# Reading the interface of a minibinder against GABARAPL3

The starting design is a 73-residue minibinder, mostly helical, that lays a short strand alongside a strand of its target, gamma-aminobutyric acid receptor-associated protein-like 3 (GABARAPL3).

Target: MKFQYKEVHPFEYRKKEGEKIRKKYPDRVPLIVEKAPKARVPDLDRRKYLVPSDLTDGQFYLLIRKRIHLRPEDALFFFVNNTIPPTSATMGQLYEDSHEEDDFLYVAYSNESVYGK

Starting design: MSEPEKMYEEAYEEQLEAIKNEGLTKEEAEQQFNAAQVIMVDEDDEEEYDAQDRIIKRYVKRFNKALKEIFGQ

The predicted pose of the binder on its target:
């Protein structure tokens, strides 16, 4: 998946940041959250999220819906490694399973159920 | 009030209203509020992380005090 954070910052920079965050905030996991390519949803005003490890995907989903002002009828899907994560999965579980080598978990959001469409 | 502080103030008020309107238990209210404690930044700025962490800790204290008043303890 394509993330602007990775295009702007070299790997060594991102790795140092991820390690620093994990050391300083061990009960949180660092996320990069960006709009998927071609998605027809509002942009987020923040890219980096340090979330409690026990926050579920479903709880984070509701947070993001509110941040981008979606109505109940508006669709929203998250993608981690091109896959829609389970609603009951915690961010800590997703982080352990799917964090990148820079120690960030990358999450894309879209109004479409297929990434990049 | 800073933009991060506005976000936490809004979350605080919404959770208190949800408790009153939806009849949440104390445990449900605590879990929902604690789970919403997210640091949100655009840039890599350690001072911004620390500032938001301090704000979150302050709102946690306020929220727990409010819960004692609502649920009696």
């Amino acid at each position: 998946m394509k993330f602007q954070y990775k295009e702007v910052h070299p790997f060594e920079y991102r790795k140092k940041e991820g390690e620093k965050i994990r050391k300083k905030y061990p009960d949180r996991v660092p996320l990069i959250v960006e709009k998927a390519p071609k998605a027809r949803v509002p942009d987020l005003d923040r890219r980096k999220y340090l979330v409690p490890s026990d926050l579920t995907d479903g709880q984070f989903y509701l947070l993001i819906r509110k941040r981008i002002h979606l109505r109940p009828e508006d669709a929203l899907f998250f993608f981690v490694n091109n896959t829609i994560p389970p609603t009951s999965a915690t961010m800590g579980q997703l982080y352990e399973d799917s964090h990148e080598e820079d120690d960030f978990l990358y999450v894309a959001y879209s109004n479409e159920s297929v990434y990049g469409k | 009030m800073s933009e991060p502080e506005k976000m936490y103030e809004e979350a605080y008020e919404e959770q208190l209203e949800a408790i009153k309107n939806e009849g949440l238990t104390k445990e449900e209210a605590e879990q929902q509020f604690n789970a919403a404690q997210v640091i949100m930044v655009d840039e890599d700025d350690e001072e911004e992380y620390d500032a938001q962490d301090r704000i979150i800790k302050r709102y946690v204290k306020r929220f727990n005090k409010a819960l004692k008043e609502i649920f009696g303890q």

All structures here are computed, and each effect comes from comparing predicted interfaces, with nothing measured.

The binder's Ile39 and Val41 make backbone hydrogen bonds to the target's Arg47, Lys48 and Leu50, while binder Val38 rests against target Tyr49, Val51 and Leu63. The binder's third helix faces a target helix carrying Ile21, Lys24 and Tyr25, and its first helix reaches target Lys66. Each candidate is built on the working design, the best so far, which is initially this starting sequence.

## I56E

If I56E is applied to the binder, predicted binding falls sharply. Ile56, in the third helix, only grazes target Arg28. Glutamate might seem a natural partner for arginine, but the candidate cannot be placed reliably on the target. Perhaps the isoleucine supports the binder's own fold, since its slight target contact does not explain the loss. Ile56 stays.

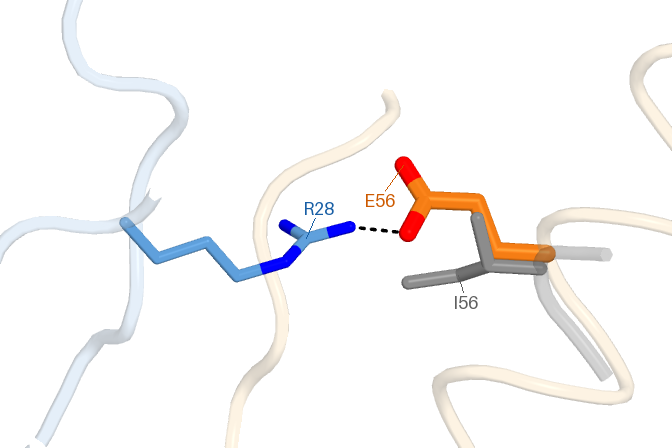
I56E beside target Arg28, with the old side chain in gray, the new one in orange and the target's residues in blue. Here and below, any dashes link polar atoms that lie close in one sampled model; the discussion ignores those that don't recur across predictions.

## M40R

Where M40R is made, predicted affinity is preserved. From the binder's strand, Met40 lies against target Arg46, Tyr49 and Arg67. Arginine keeps much of that packing and forms a salt bridge with target Asp45, but brings positive charge near both target arginines, and binder Val38 loses contact with target Tyr49. Gains and costs may cancel, and Met40 is retained.

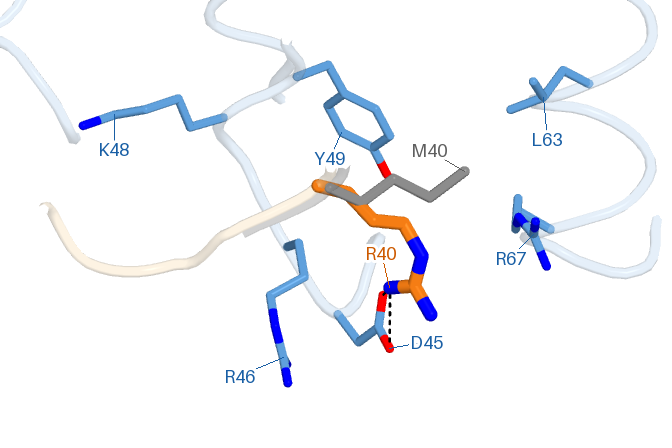
M40R among target Asp45, Arg46, Tyr49 and Arg67.

## D53E

By the model's reckoning, the D53E variant binds as well as the working design. Either acid rests against target Tyr25 from the third helix, so the extra methylene appears to find nothing new. Asp53 remains.

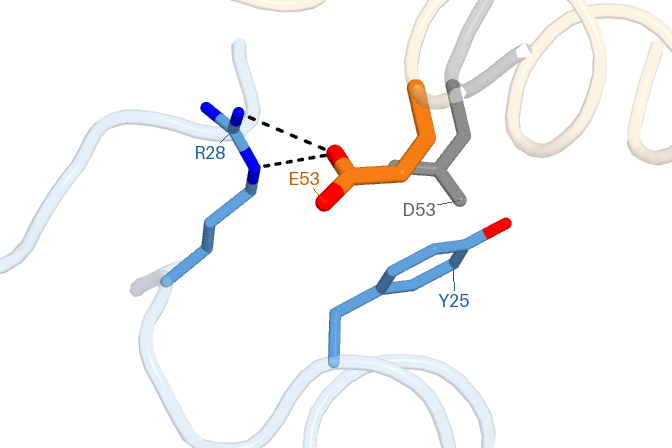
D53E near target Tyr25 and Arg28.

## Y49H

It seems from the prediction that Y49H is unfavorable to binding. The binder's Tyr49, in the third helix, sits against target Ile21, Tyr25 and Lys48 and hydrogen-bonds to that lysine. The histidine candidate has no dependable placement, but a smaller, more polar ring plausibly suits this largely nonpolar surface less well. The mutation is dropped.

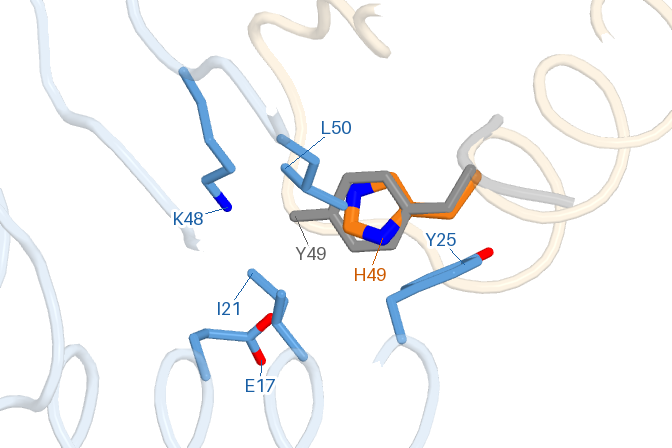
Y49H with target Ile21, Tyr25, Lys48 and Leu50.

## E46Q

With E46Q, the binder is predicted to be on par with the working design. Glu46, in the third helix, forms a salt bridge with target Lys24, whereas neutral glutamine only brushes target Lys20, Lys24 and Tyr25. The bridge seems to contribute little, as is common where water competes for charges. Glu46 is kept.

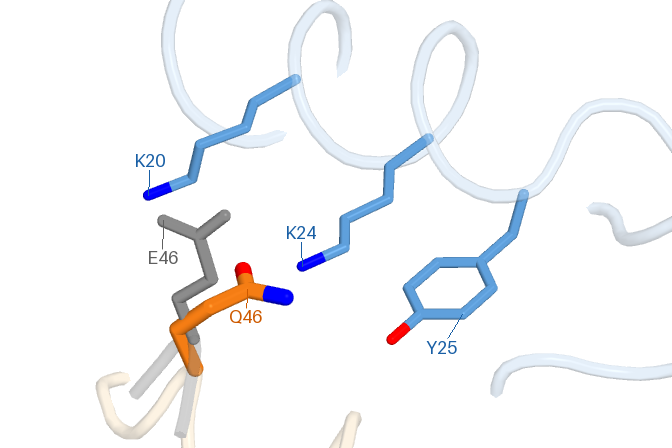
E46Q facing target Lys20, Lys24 and Tyr25.

## D44H

If D44H is introduced, binding is expected to go down. Asp44, in the loop after the binder's strand, hydrogen-bonds to target Tyr5 and Tyr13 and pairs with target Lys48, despite the like charge of target Glu17 nearby. Histidine merely skims target His9 and Tyr13, and binder Tyr49 loses its hydrogen bond to target Lys48.

New links form from binder Glu43 to target His9 and Arg47, and from binder Glu48 to target Arg46. They apparently cannot replace the aspartate's network, so Asp44 stays.

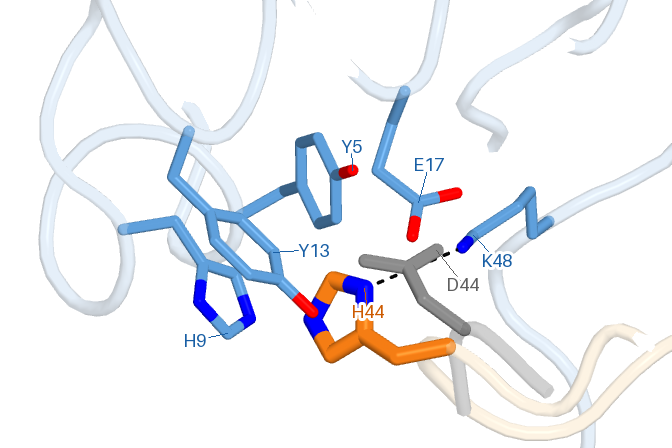
D44H among target Tyr5, His9, Tyr13, Glu17 and Lys48.

## E46D

Where E46D is made, computed affinity holds steady. The shorter acid trades a salt bridge with target Lys24 for one with target Lys20. Together with the glutamine result, this suggests that the position depends on no particular pairing. The working design is unchanged.

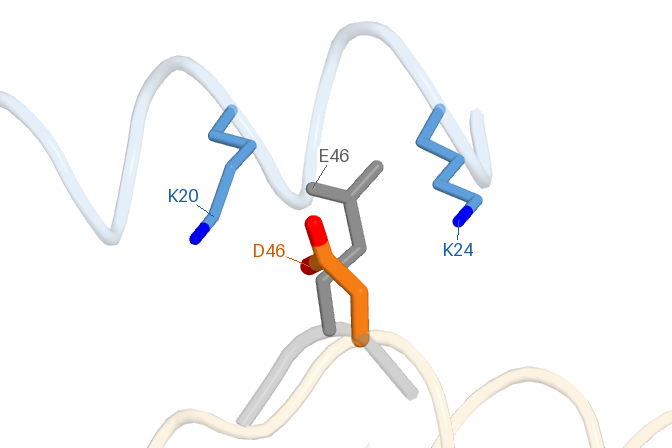
E46D with target Lys20 and Lys24.

## A35W

The model rates the A35W variant about as strong a binder as the working design. Ala35, in the second helix, lightly touches target Leu55 and Gln59. Tryptophan reaches target Leu63, and binder Asn34 gains a hydrogen bond to target Asp54. There seems to be room for bulk, but the added contact brings no clear benefit, and alanine remains.

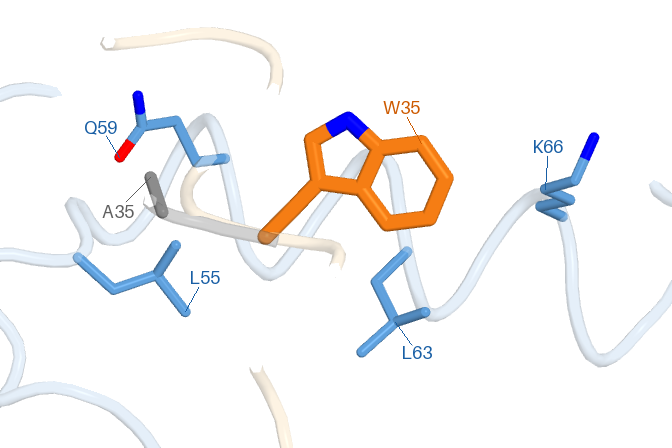
A35W near target Leu55, Gln59 and Leu63.

## D50W

Placed in the working design, D50W appears to weaken modelled binding. Asp50, in the third helix, forms a salt bridge with target Lys24 and a hydrogen bond with target Tyr25. The tryptophan candidate's position on the target is uncertain, so lost polar contacts and excess bulk are both possible causes. Asp50 is retained.

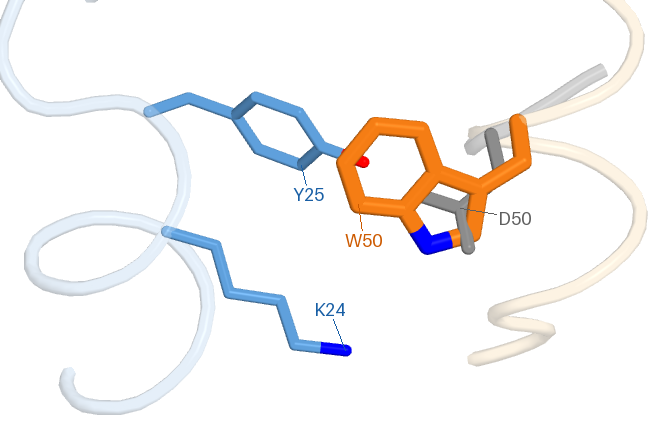
D50W beside target Lys24 and Tyr25.

## E14K

E14K gives a binder expected to match the working design. Glu14, in the first helix, pairs with target Lys66, while lysine finds no lasting partner. Tolerance of a full charge reversal suggests that this salt bridge is dispensable. The mutation is not carried forward.

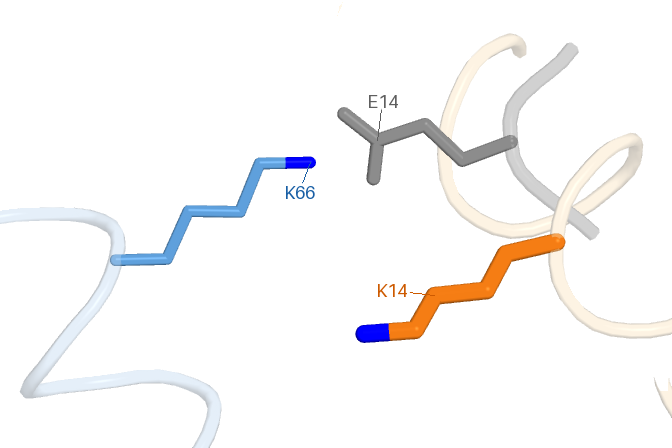
E14K near target Lys66.

## I39F

If the binder takes I39F, predicted binding declines. From the strand, Ile39 presses against target Arg28 and Leu50 and shares backbone hydrogen bonding with the leucine. Phenylalanine yields no trustworthy arrangement of the complex. Its ring may fit poorly where a compact, β-branched side chain favors strand geometry. Ile39 stays.

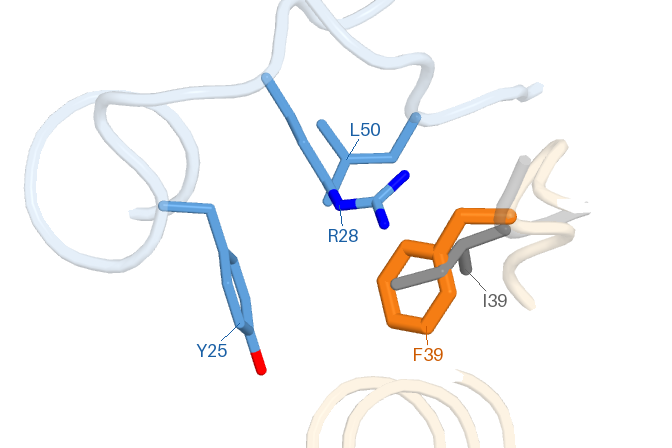
I39F with target Tyr25, Arg28 and Leu50.

## E3Y

Where E3Y is made, modelled affinity is essentially unchanged. Glu3, in the first helix, lies near the like charge of target Asp45. Tyrosine removes that repulsion, lies against target Arg67 and hydrogen-bonds to it, while binder Glu43 gains a hydrogen bond to target His9. These attractive-looking contacts do not explain the flat result. Glu3 remains.

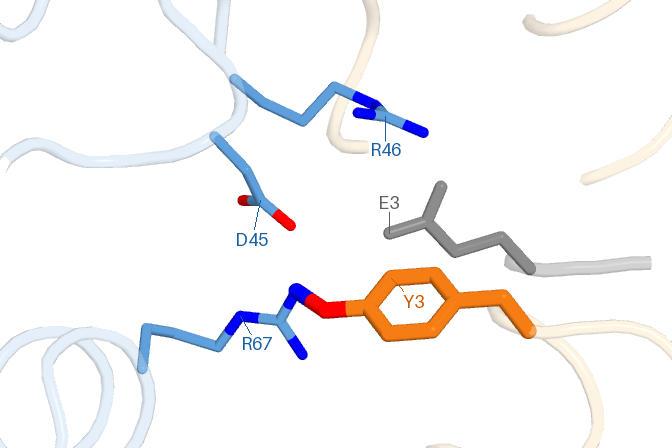
E3Y near target Asp45, Arg46 and Arg67.

## Y8M

By the model's reckoning, the Y8M variant is a far stronger binder than the working design. Neither tyrosine nor methionine at this first-helix position keeps a contact with the target. Elsewhere, binder Asn34 settles against target Pro52 and hydrogen-bonds to target Asp54, while binder Glu14 loses its salt bridge to target Lys66.

The effect is presumably indirect: flexible methionine may let the binder's helices pack differently and present the second helix better. The contacts alone do not account for so large a gain. Y8M joins the working design.

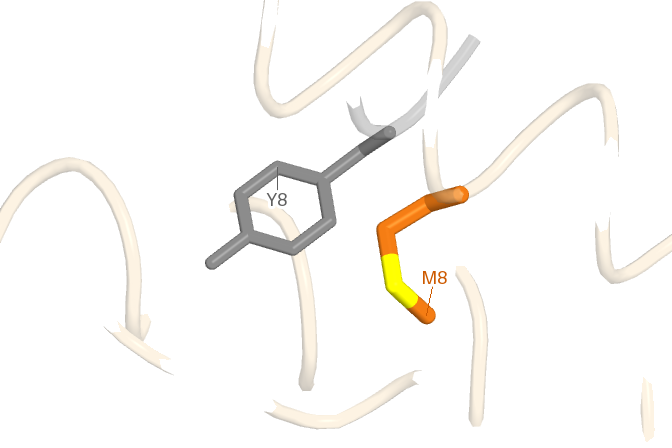
Y8M, with no target residue close enough to be drawn.

## Q37R

It seems that Q37R, added to the design now carrying Met8, is inconsequential for predicted binding. Gln37, in the loop before the strand, has a backbone hydrogen bond to target Arg28, and arginine preserves it. A contact made through the backbone probably depends little on the side chain. Gln37 is kept.

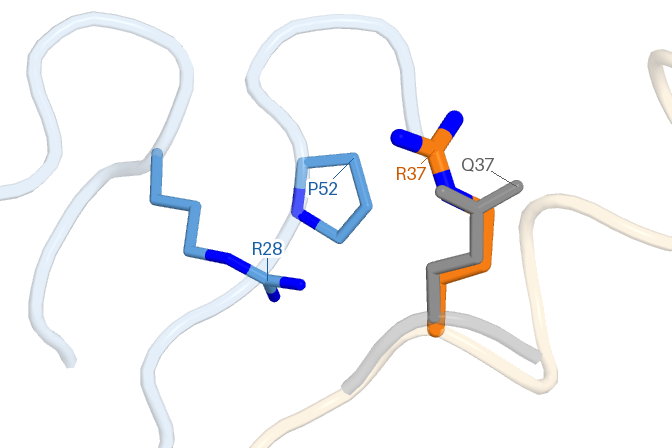
Q37R beside target Arg28 and Pro52.

## N34K

N34K makes what is predicted to be a better binder than the working design. Asn34, in the second helix, touches target Pro52 and hydrogen-bonds to target Asp54. Lysine lies against both and forms a salt bridge with the aspartate. The gain plausibly comes from combining a long nonpolar stem for packing with a complementary charge at its tip. The working design becomes Y8M+N34K.

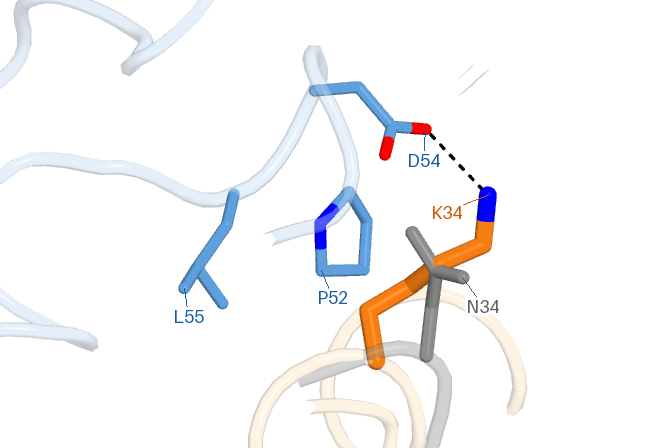
N34K with target Pro52, Asp54 and Leu55.

## Y49F

If Y49F is applied, binding is expected to stay flat. Phenylalanine keeps the ring against target Ile21 and Tyr25 but gives up the packing and hydrogen bond with target Lys48. Read alongside the histidine result, this suggests that a hydrophobic aromatic ring matters more than the hydroxyl. The binder keeps Tyr49.

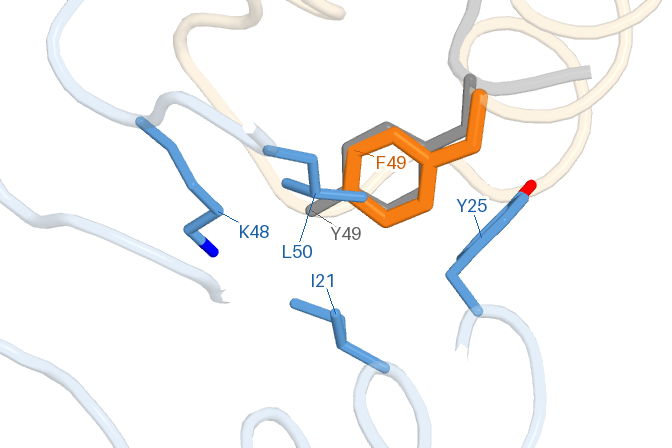
Y49F among target Ile21, Tyr25, Lys48 and Leu50.

## Q37L

Where Q37L is made, predicted affinity is about the same. The backbone hydrogen bond to target Arg28 survives again, consistent with an undemanding side-chain position. Binder Lys34 gains contact with target Leu55, while binder Gln31 loses a hydrogen bond to the backbone of target Asp54. The mutation is left out.

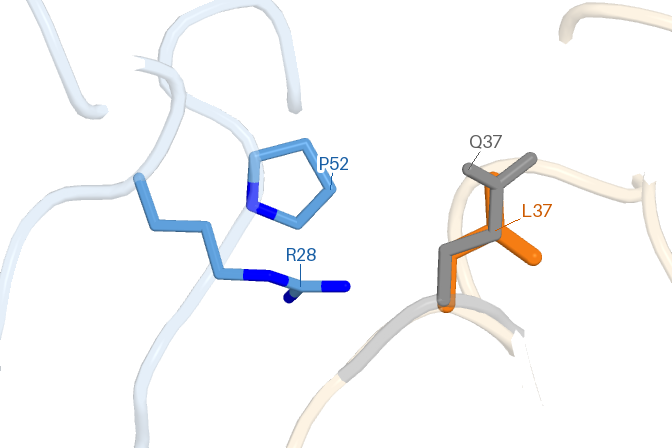
Q37L beside target Arg28 and Pro52.

## The final design and what the target wants

The best design in the series is Y8M+N34K, predicted to bind far better than the start, with a confidently modelled interface.

Final design: MSEPEKMMEEAYEEQLEAIKNEGLTKEEAEQQFKAAQVIMVDEDDEEEYDAQDRIIKRYVKRFNKALKEIFGQ

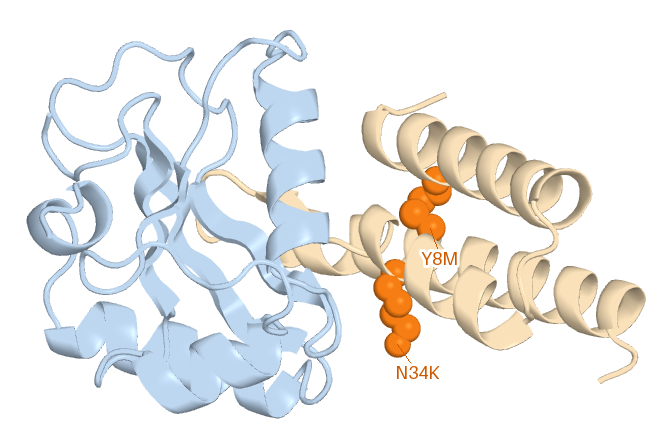
The final complex, with the target in pale blue, the binder in pale orange and the side chains changed by Y8M+N34K as orange spheres.

The predictions favor a binder that pairs a short strand with the target's Arg47 to Leu50 segment and presents hydrophobic side chains from binder positions 38 to 41, with isoleucine preferred to phenylalanine at 39. Beyond the strand, they favor aspartate at 44 for target Tyr13 and Lys48, tyrosine or phenylalanine at 49 for target Ile21 and Tyr25, and aspartate at 50 for target Lys24 and Tyr25. They also favor lysine at 34, facing target Pro52 and Asp54, and methionine at 8, which probably acts through the binder's own packing.

Binder positions 3, 14, 35, 37, 40, 46 and 53 tolerate the mutations tried without clear gain, so an extra contact is not enough reason to expect tighter binding. The predictions argue against histidine at 44 or 49, bulky aromatics at 39 or 50, and above all glutamate in place of the binder's hydrophobic Ile56.